# Nanobody side chains at a Roadblock/LAMTOR2 surface

The target is a Roadblock/LAMTOR2 domain-containing protein from Thiobacillus sp. 65-1402, or possibly one domain of it.

Target sequence: MSRTSELVKLPGTVAAGLFSRKGFLEEFEGTLNQAEAAEMANLCAAITLTMEMQGRLLGRLADQAGWDGCYGWVTWGPEMSIVAIHDSLCVVQGGQVSFNQVVGAMTASAGTEPIKPGGEGEPNADLG

Starting nanobody: QVQLVESGGGPVEAGGSLRLSCAASGRTSSIFTLAWFRQAPGKEREFLSVLIWAPDEISIADSVKGRFTMSRDPAKITVYLQMNGLKPEDTAVYYCAARRIFRRYDSDRPDAYDDWGQGTQVTVSS

A model of the two together, with the target as the first chain:
């Protein structure tokens, strides 16, 4: 049973996948076609890189360790949202989406991974 | 479901060439992977090549690298296997296969594929 197959079953989730830091799609399941899914992986990798850079800057400016090691981000619009946690993404549709549930599931899926750059040894397993 | 139809097989003399094609129909918008396998009588299916659409990436098995090449039709979900320098040991049924769930890994394993064509016979005479 893949991480992607578990994530795509979350309420409101129309697509889920894994992407590399270079923006390549590694796994995917959902309603996006090939071109859309490939573009999504590229976008998620680029945004994640940018958020990691922002975290490093904020850590230096604020002299606080809690900004290093961006674990993820959410972008939302009127009908669709994208949630990215580490190397995973979910595309979520609809207004009754529990972001806590999606983020929690995505974080738990990645919670056995080694320590991430700038992060603690234990991921955000206690969400909510 | 995706339906896959192979064509282009047939008899050919050793040293000759054939071009196989695989056309996909049905729910093709979910196809990210098409692969070629072959199966000689009494043997297990052997991986030959795979094309992945995210982004376009082709891998060829070492056993046929240099003789076989894979390509796709940019307008359709159709892939080709160009086979050159054919040898009698290339005699087999050639199959096209697709995965329902995209994964970049395990693309050389037959059990990773859910949809298979009926195959096309290639017979190489000496």
């Amino acid at each position: 049973m893949s991480r992607t197959s578990e994530l795509v079953k979350l309420p409101g989730t129309v697509a889920a996948g894994l992407f590399s830091r270079k923006g390549f799609l590694e796994e995917f399941e959902g309603t996006l076609n090939q071109a859309e899914a490939a573009e999504m992986a590229n976008l998620c990798a680029a945004i994640t890189l940018t958020m990691e850079m922002q975290g490093r800057l904020l850590g230096r400016l604020a002299d606080q360790a809690g900004w290093d090691g961006c674990y993820g981000w959410v972008t939302w619009g009127p009908e669709m949202s994208i949630v990215a946690i580490h190397d995973s993404l979910c595309v979520v549709q609809g207004g009754q989406v529990s972001f806590n549930q999606v983020v929690g599931a995505m974080t738990a899926s990645a919670g056995t991974e080694p320590i991430k750059p700038g992060g603690e040894g234990e991921p955000n397993a206690d969400l909510g | 479901q995706v339906q896959l139809v192979e064509s282009g097989g047939g008899p050919v003399e050793a040293g000759g060439s054939l071009r196989l094609s695989c056309a996909a129909s049905g729910r093709t918008s979910s196809i990210f992977t098409l692969a070629w396998f072959r199966q000689a009588p009494g043997k297990e299916r052997e991986f030959l090549s795979v094309l992945i659409w995210a982004p376009d990436e082709i891998s060829i098995a070492d056993s046929v690298k240099g003789r076989f090449t894979m390509s796709r039709d940019p307008a359709k979900i159709t892939v080709y296997l160009q086979m050159n320098g054919l040898k009698p040991e290339d005699t087999a049924v050639y199959y096209c296969a697709a995965r329902r769930i995209f994964r970049r890994y395990d693309s050389d394993r037959p059990d990773a594929y859910d949809d298979w064509g009926q195959g096309t016979q290639v017979t190489v005479s000496s």

The site centres on a target strand, Glu26-Glu27-Phe28-Glu29, with Leu25 just before it. Ser2, Thr4 and Ser5 form a polar patch nearby, and Asn33 leads into a helix bearing Gln34 and Ala37. The nanobody meets the strand mainly with CDR3 and the helix mainly with CDR1. Numbering is sequential along each chain, not by an antibody scheme.

All structures and binding outcomes here are computed predictions, and none comes from an experiment. Each variant is made from the template, the best design so far, and compared with it.

## The helix and the acidic strand

Problem: The binder's Ile31 hydrogen-bonds through its backbone to the target's Gln34. What does Ile31Thr do?

Solution: Computed binding goes down, and the variant cannot be placed reliably. A backbone bond does not explain this, though the larger, nonpolar isoleucine may help shape CDR1.

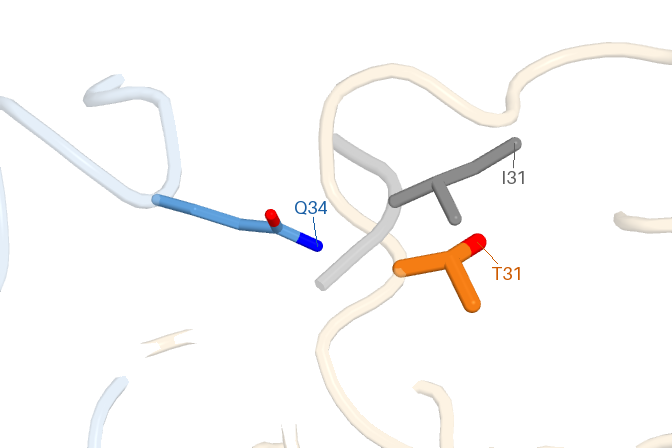
Ile31Thr near target Gln34, with the old side chain gray, the new one orange and the target blue. In every panel, a dashed line is a polar contact in that particular model; some don't hold up in repeat predictions, and the text doesn't count them.

Problem: The binder's Ile101 rests against the target's Glu29. How does Ile101Lys fare?

Solution: Computed binding goes up, and this variant becomes the template. Lysine keeps the contact, and its charge probably suits the acidic strand. The binder's Arg103 gains a salt bridge to target Glu29 and hydrogen bonds to Ser5 and the Phe28 backbone, while binder Arg104 loses its packing and backbone pairing with target Glu26.

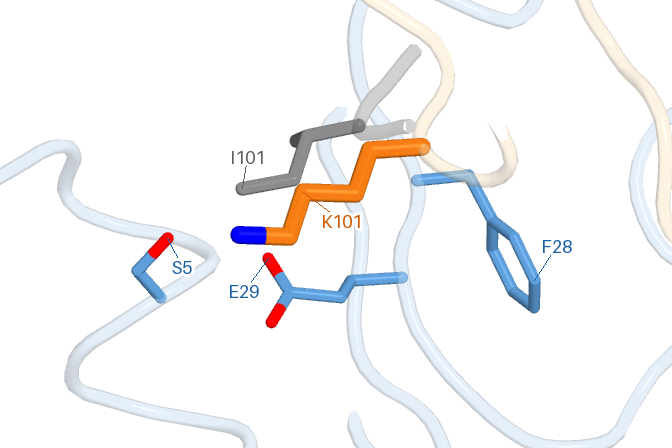
Ile101Lys with target Ser5, Phe28 and Glu29.

Problem: The binder's Phe32 lies against target Phe28, Gln34 and Ala37. What follows from Phe32Ala?

Solution: The swap lowers computed binding and leaves no dependable model of the complex. A methyl group probably cannot fill the space between strand and helix.

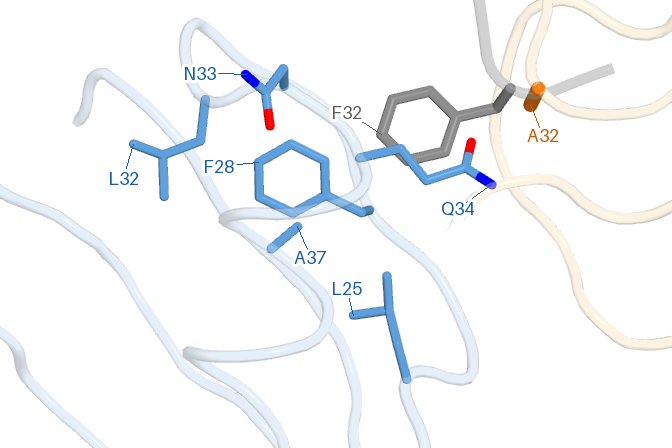
Phe32Ala among target Leu25, Phe28, Gln34 and Ala37.

## CDR3 and the polar patch

Problem: The binder's Arg103 forms salt bridges with target Glu27 and Glu29, and hydrogen bonds with Ser2, Ser5 and the Phe28 backbone. What happens with Arg103Tyr?

Solution: Computed binding rises, and Tyr103 joins the template. It hydrogen-bonds to target Ser2 and Glu29 and lies against both, as well as Thr4 and Glu27. A broad ring with a polar tip seems to suit this patch better than a flexible, charged chain.

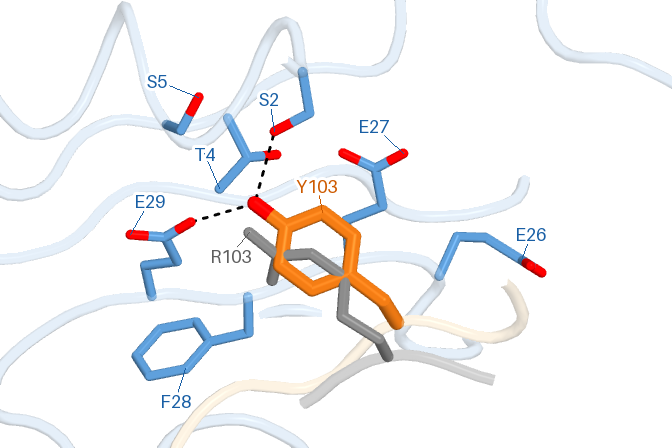
Arg103Tyr with target Ser2, Thr4, Glu27 and Glu29.

Problem: The binder's Tyr103 now spans patch and strand, while Ala54 in CDR2 has no lasting target contact. What comes of Ala54Gly with Tyr103Leu?

Solution: Together they send computed binding down. Leu103 touches only target Glu27 and Gly54 adds no contact, although binder Lys101 gains a salt bridge to target Glu29. Losing the ring and hydroxyl is the likely cost, but glycine may contribute.

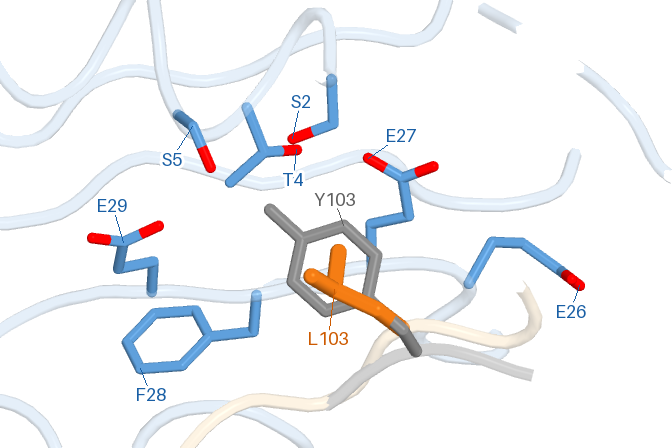
Tyr103Leu with target Ser2, Thr4, Glu27 and Glu29.

## Between strand and helix

Problem: The binder's Phe32 touches target Phe28 and the helix, and its Tyr103 covers the polar patch. What if Phe32Val and Tyr103Leu come together?

Solution: Computed binding drops sharply, with no trustworthy placement of the nanobody. Removing two rings probably strips packing from both areas, though the loss cannot be divided between the swaps.

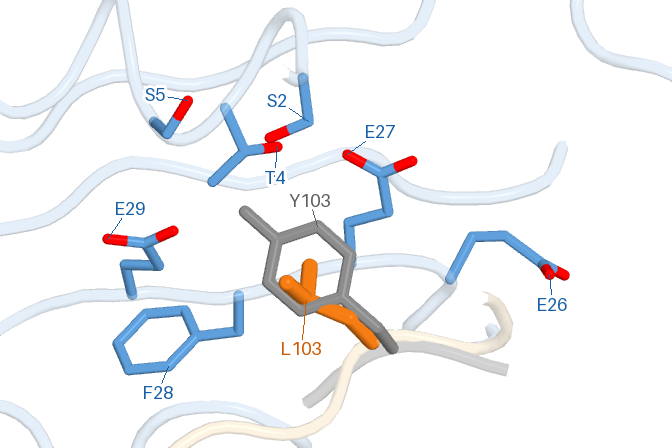
Tyr103Leu near target Ser2, Thr4, Glu27 and Glu29, with the variant laid onto the template's pose.

Problem: Phe32Tyr adds a hydroxyl to the binder ring that meets target Phe28, Gln34 and Ala37. What is its effect?

Solution: Computed binding goes far down, and the bound arrangement is uncertain. Perhaps the hydroxyl lacks room, or would be buried without a partner.

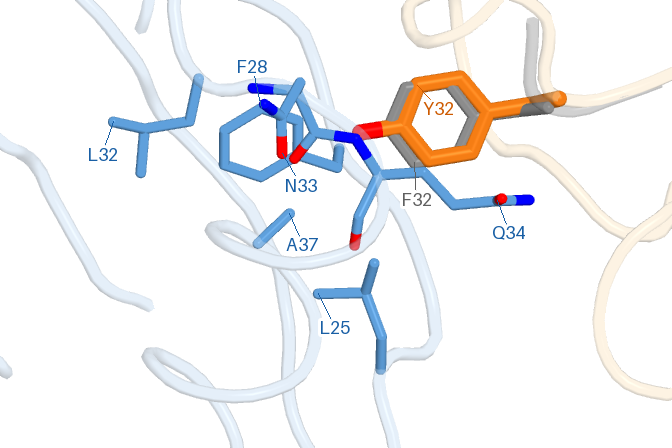
Phe32Tyr among target Leu25, Phe28, Gln34 and Ala37.

Problem: The binder's Phe32 sits between strand and helix, and its Tyr105 touches and hydrogen-bonds to target Glu27. How do Phe32Trp and Tyr105Phe fare together?

Solution: There is a steep fall in computed binding. Trp32 keeps the old ring's partners and adds target Leu25, Phe105 trades target Glu27 for Ser2, and binder Tyr103 stops packing against target Glu29, which gains a salt bridge from Lys101. The bulkier ring may shift the interface, but the missing hydroxyl could also matter.

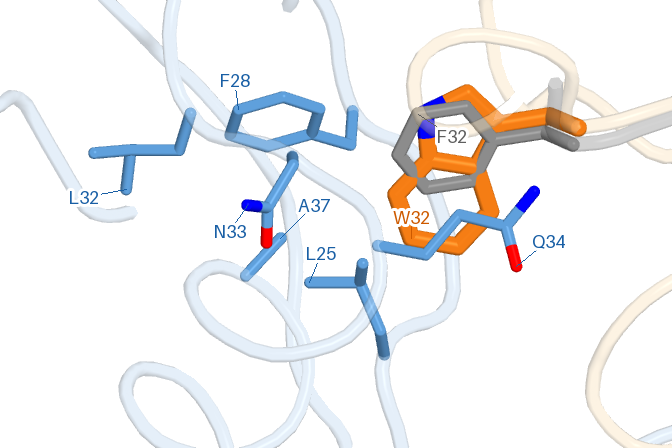
Phe32Trp among target Leu25, Phe28, Gln34 and Ala37.

## Along the strand and its flanks

Problem: The binder's Ser29 pairs backbones with target Gln34. Its Phe102 does so with target Phe28 and lies along Leu25 to Phe28. What do Ser29Asp and Phe102Leu bring?

Solution: Computed binding goes up, and both swaps enter the template. The contacts at both positions survive, and Asp29 also touches and hydrogen-bonds to target Asn33. Binder Lys101 gains a salt bridge to target Glu29, and Arg104 a hydrogen bond to the Glu26 backbone. Meanwhile, binder Tyr103 loses its bond to target Ser2, and Tyr105 leaves Glu27. The new Asn33 contact or a better fit of leucine could be responsible, as neither swap is tested alone.

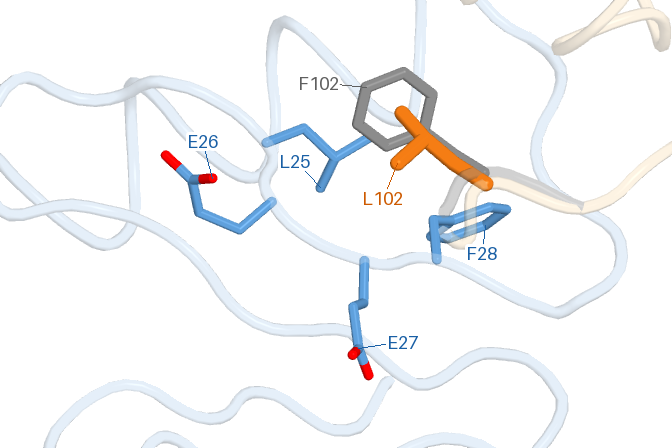
Phe102Leu along target Leu25, Glu26, Glu27 and Phe28.

Problem: In this template, Tyr103 touches target Ser2, Thr4, Glu27 and Glu29, hydrogen-bonding to Glu29 and the Ser5 backbone. Ala112 in CDR3 has no regular target partner. What about Tyr103Arg with Ala112Ile?

Solution: The pair takes computed binding far down. Ile112 stays off the target, while Arg103 makes salt bridges to target Glu27 and Glu29 and hydrogen bonds across the polar patch. These bonds may not repay the loss of the ring, but the two swaps are entangled here.

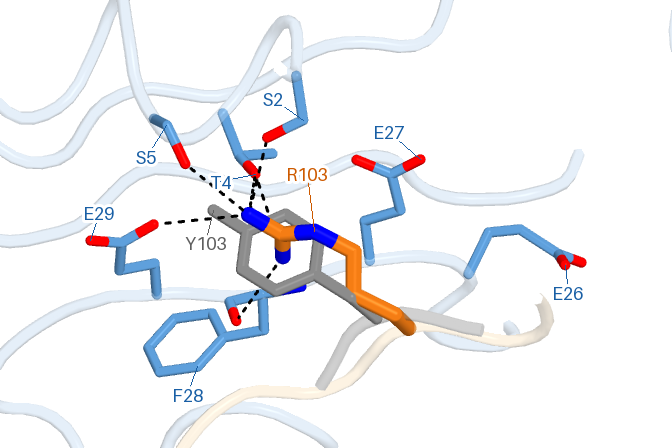
Tyr103Arg with target Ser2, Thr4, Ser5, Glu27 and Glu29.

Problem: What does Tyr103Arg do alone, replacing that same ring between patch and strand?

Solution: Computed binding again falls sharply, so this swap suffices for a large loss. Arginine hydrogen-bonds to target Ser2, Thr4, Ser5 and the Phe28 backbone and forms a salt bridge with Glu29, yet packs only against Glu27. Immobilising it and removing its water may cost more than those bonds return.

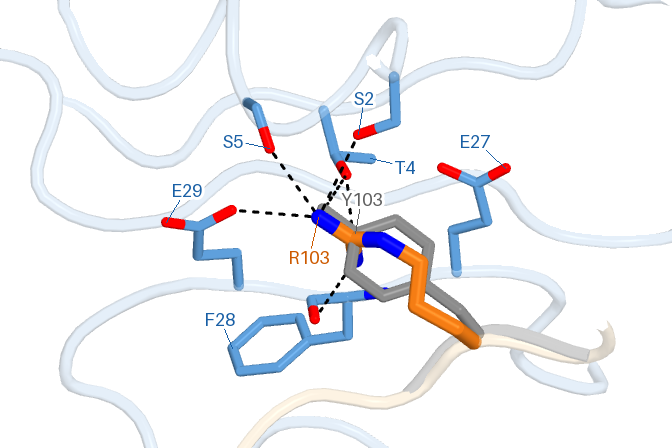
Tyr103Arg near target Ser2, Thr4, Ser5, Glu27 and Glu29, with the template laid onto the variant's pose.

## The loops in and around the interface

Problem: Neither Leu34 in CDR1 nor Glu57 in CDR2 consistently touches the target. Do Leu34Met and Glu57Thr make a difference?

Solution: Computed binding goes down. Neither new residue engages the target, so the contacts offer no explanation.

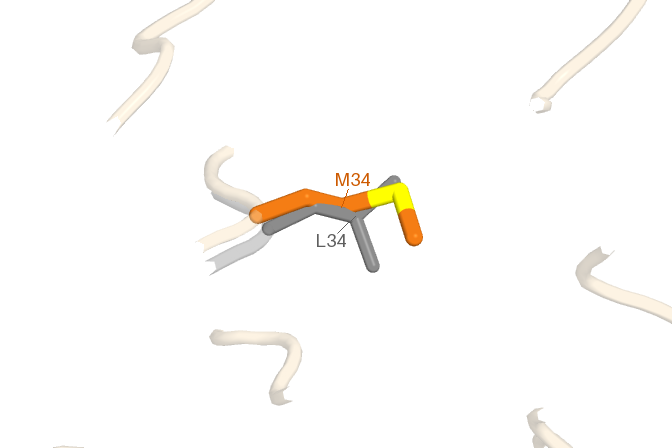
Leu34Met, with no target residue close enough to draw.

Problem: The binder's Thr33 adjoins Phe32 but has no stable target contact. What does Thr33Ile do?

Solution: Computed binding holds about level, and the template keeps threonine. Ile33 also stays clear of the target, which may be why it is tolerated, though binder Tyr103 picks up packing against target Ser5.

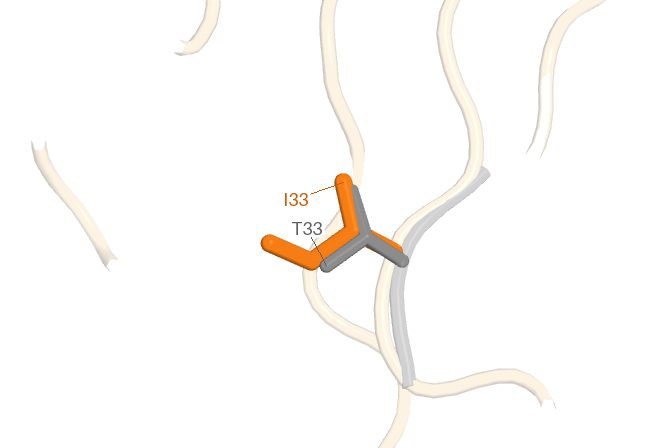
Thr33Ile, with no target residue near enough to show.

Problem: The binder's Asp111 in CDR3 lies off the interface, while Tyr103 covers patch and strand. Where does Tyr103Arg with Asp111Glu lead?

Solution: Computed binding declines. Glu111 finds no target partner, and Arg103 again bonds to the polar patch and target Glu29. The lost ring is the likely cause, given the result of that swap alone.

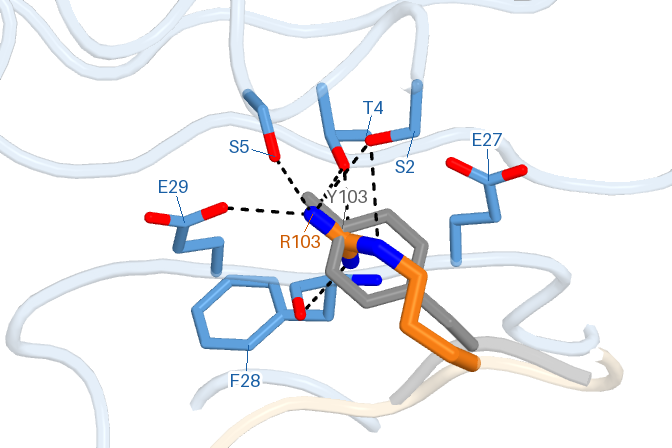
Tyr103Arg beside target Ser2, Thr4, Ser5, Glu27 and Glu29, with the template superposed on the variant's pose.

Problem: What if Leu34Met, at a binder position without target contact, accompanies Tyr103Arg at the polar patch?

Solution: Computed binding goes down steeply. Met34 makes no steady contact, Arg103 forms much the same bonds as before, and binder Tyr105 regains target Glu27. Arginine probably accounts for much of the loss, with methionine's share unknown.

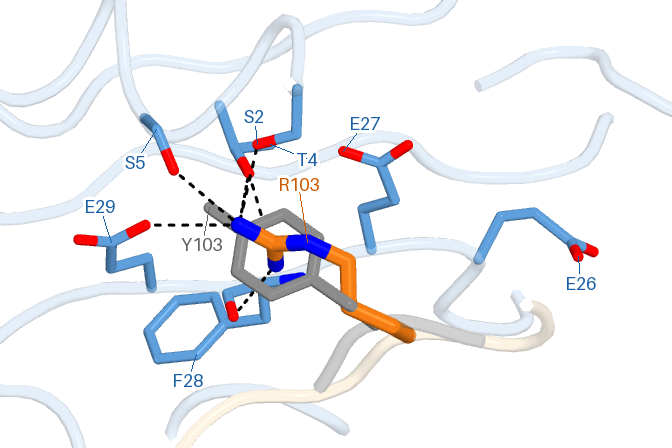
Tyr103Arg facing target Ser2, Thr4, Ser5 and the strand from Glu26 to Glu29.

## The whole interface

The best design carries Ser29Asp, Ile101Lys, Phe102Leu and Arg103Tyr. Its computed binding is far above that of the start, and its interface is predicted with moderate confidence.

Final nanobody: QVQLVESGGGPVEAGGSLRLSCAASGRTDSIFTLAWFRQAPGKEREFLSVLIWAPDEISIADSVKGRFTMSRDPAKITVYLQMNGLKPEDTAVYYCAARRKLYRYDSDRPDAYDDWGQGTQVTVSS

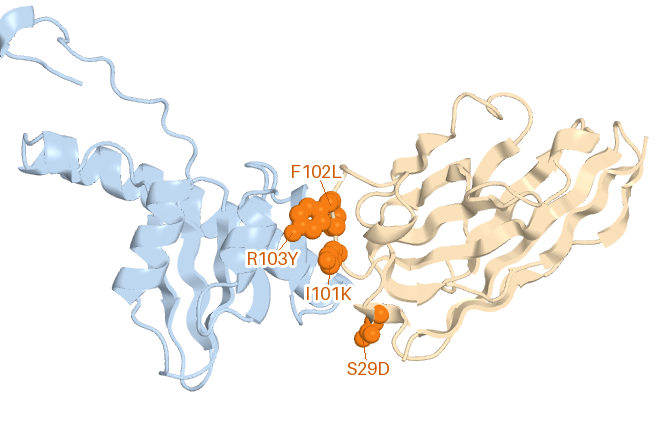
The final complex, with the target pale blue, the binder pale orange and the changed side chains as orange spheres.

Between the target's strand and helix, the predictions favor phenylalanine at binder position 32, with isoleucine rather than threonine beside it at 31. Along the acidic strand they favor lysine at 101, facing target Glu29, and tyrosine at 103, which combines packing with hydrogen bonds. Binder Asp29 against target Asn33 and binder Leu102 along the strand are favored as a pair. The binder's Trp53 and Arg104 contact target Gln34 and Glu26 respectively, but are never varied.

The predictions argue against shrinking, enlarging or hydroxylating the ring at 32, although only alanine and tyrosine are tested alone. They also disfavor arginine, and probably leucine, at 103. Acidic as this surface is, the modelled preference is for positive charge at 101 and a polar aromatic ring at 103.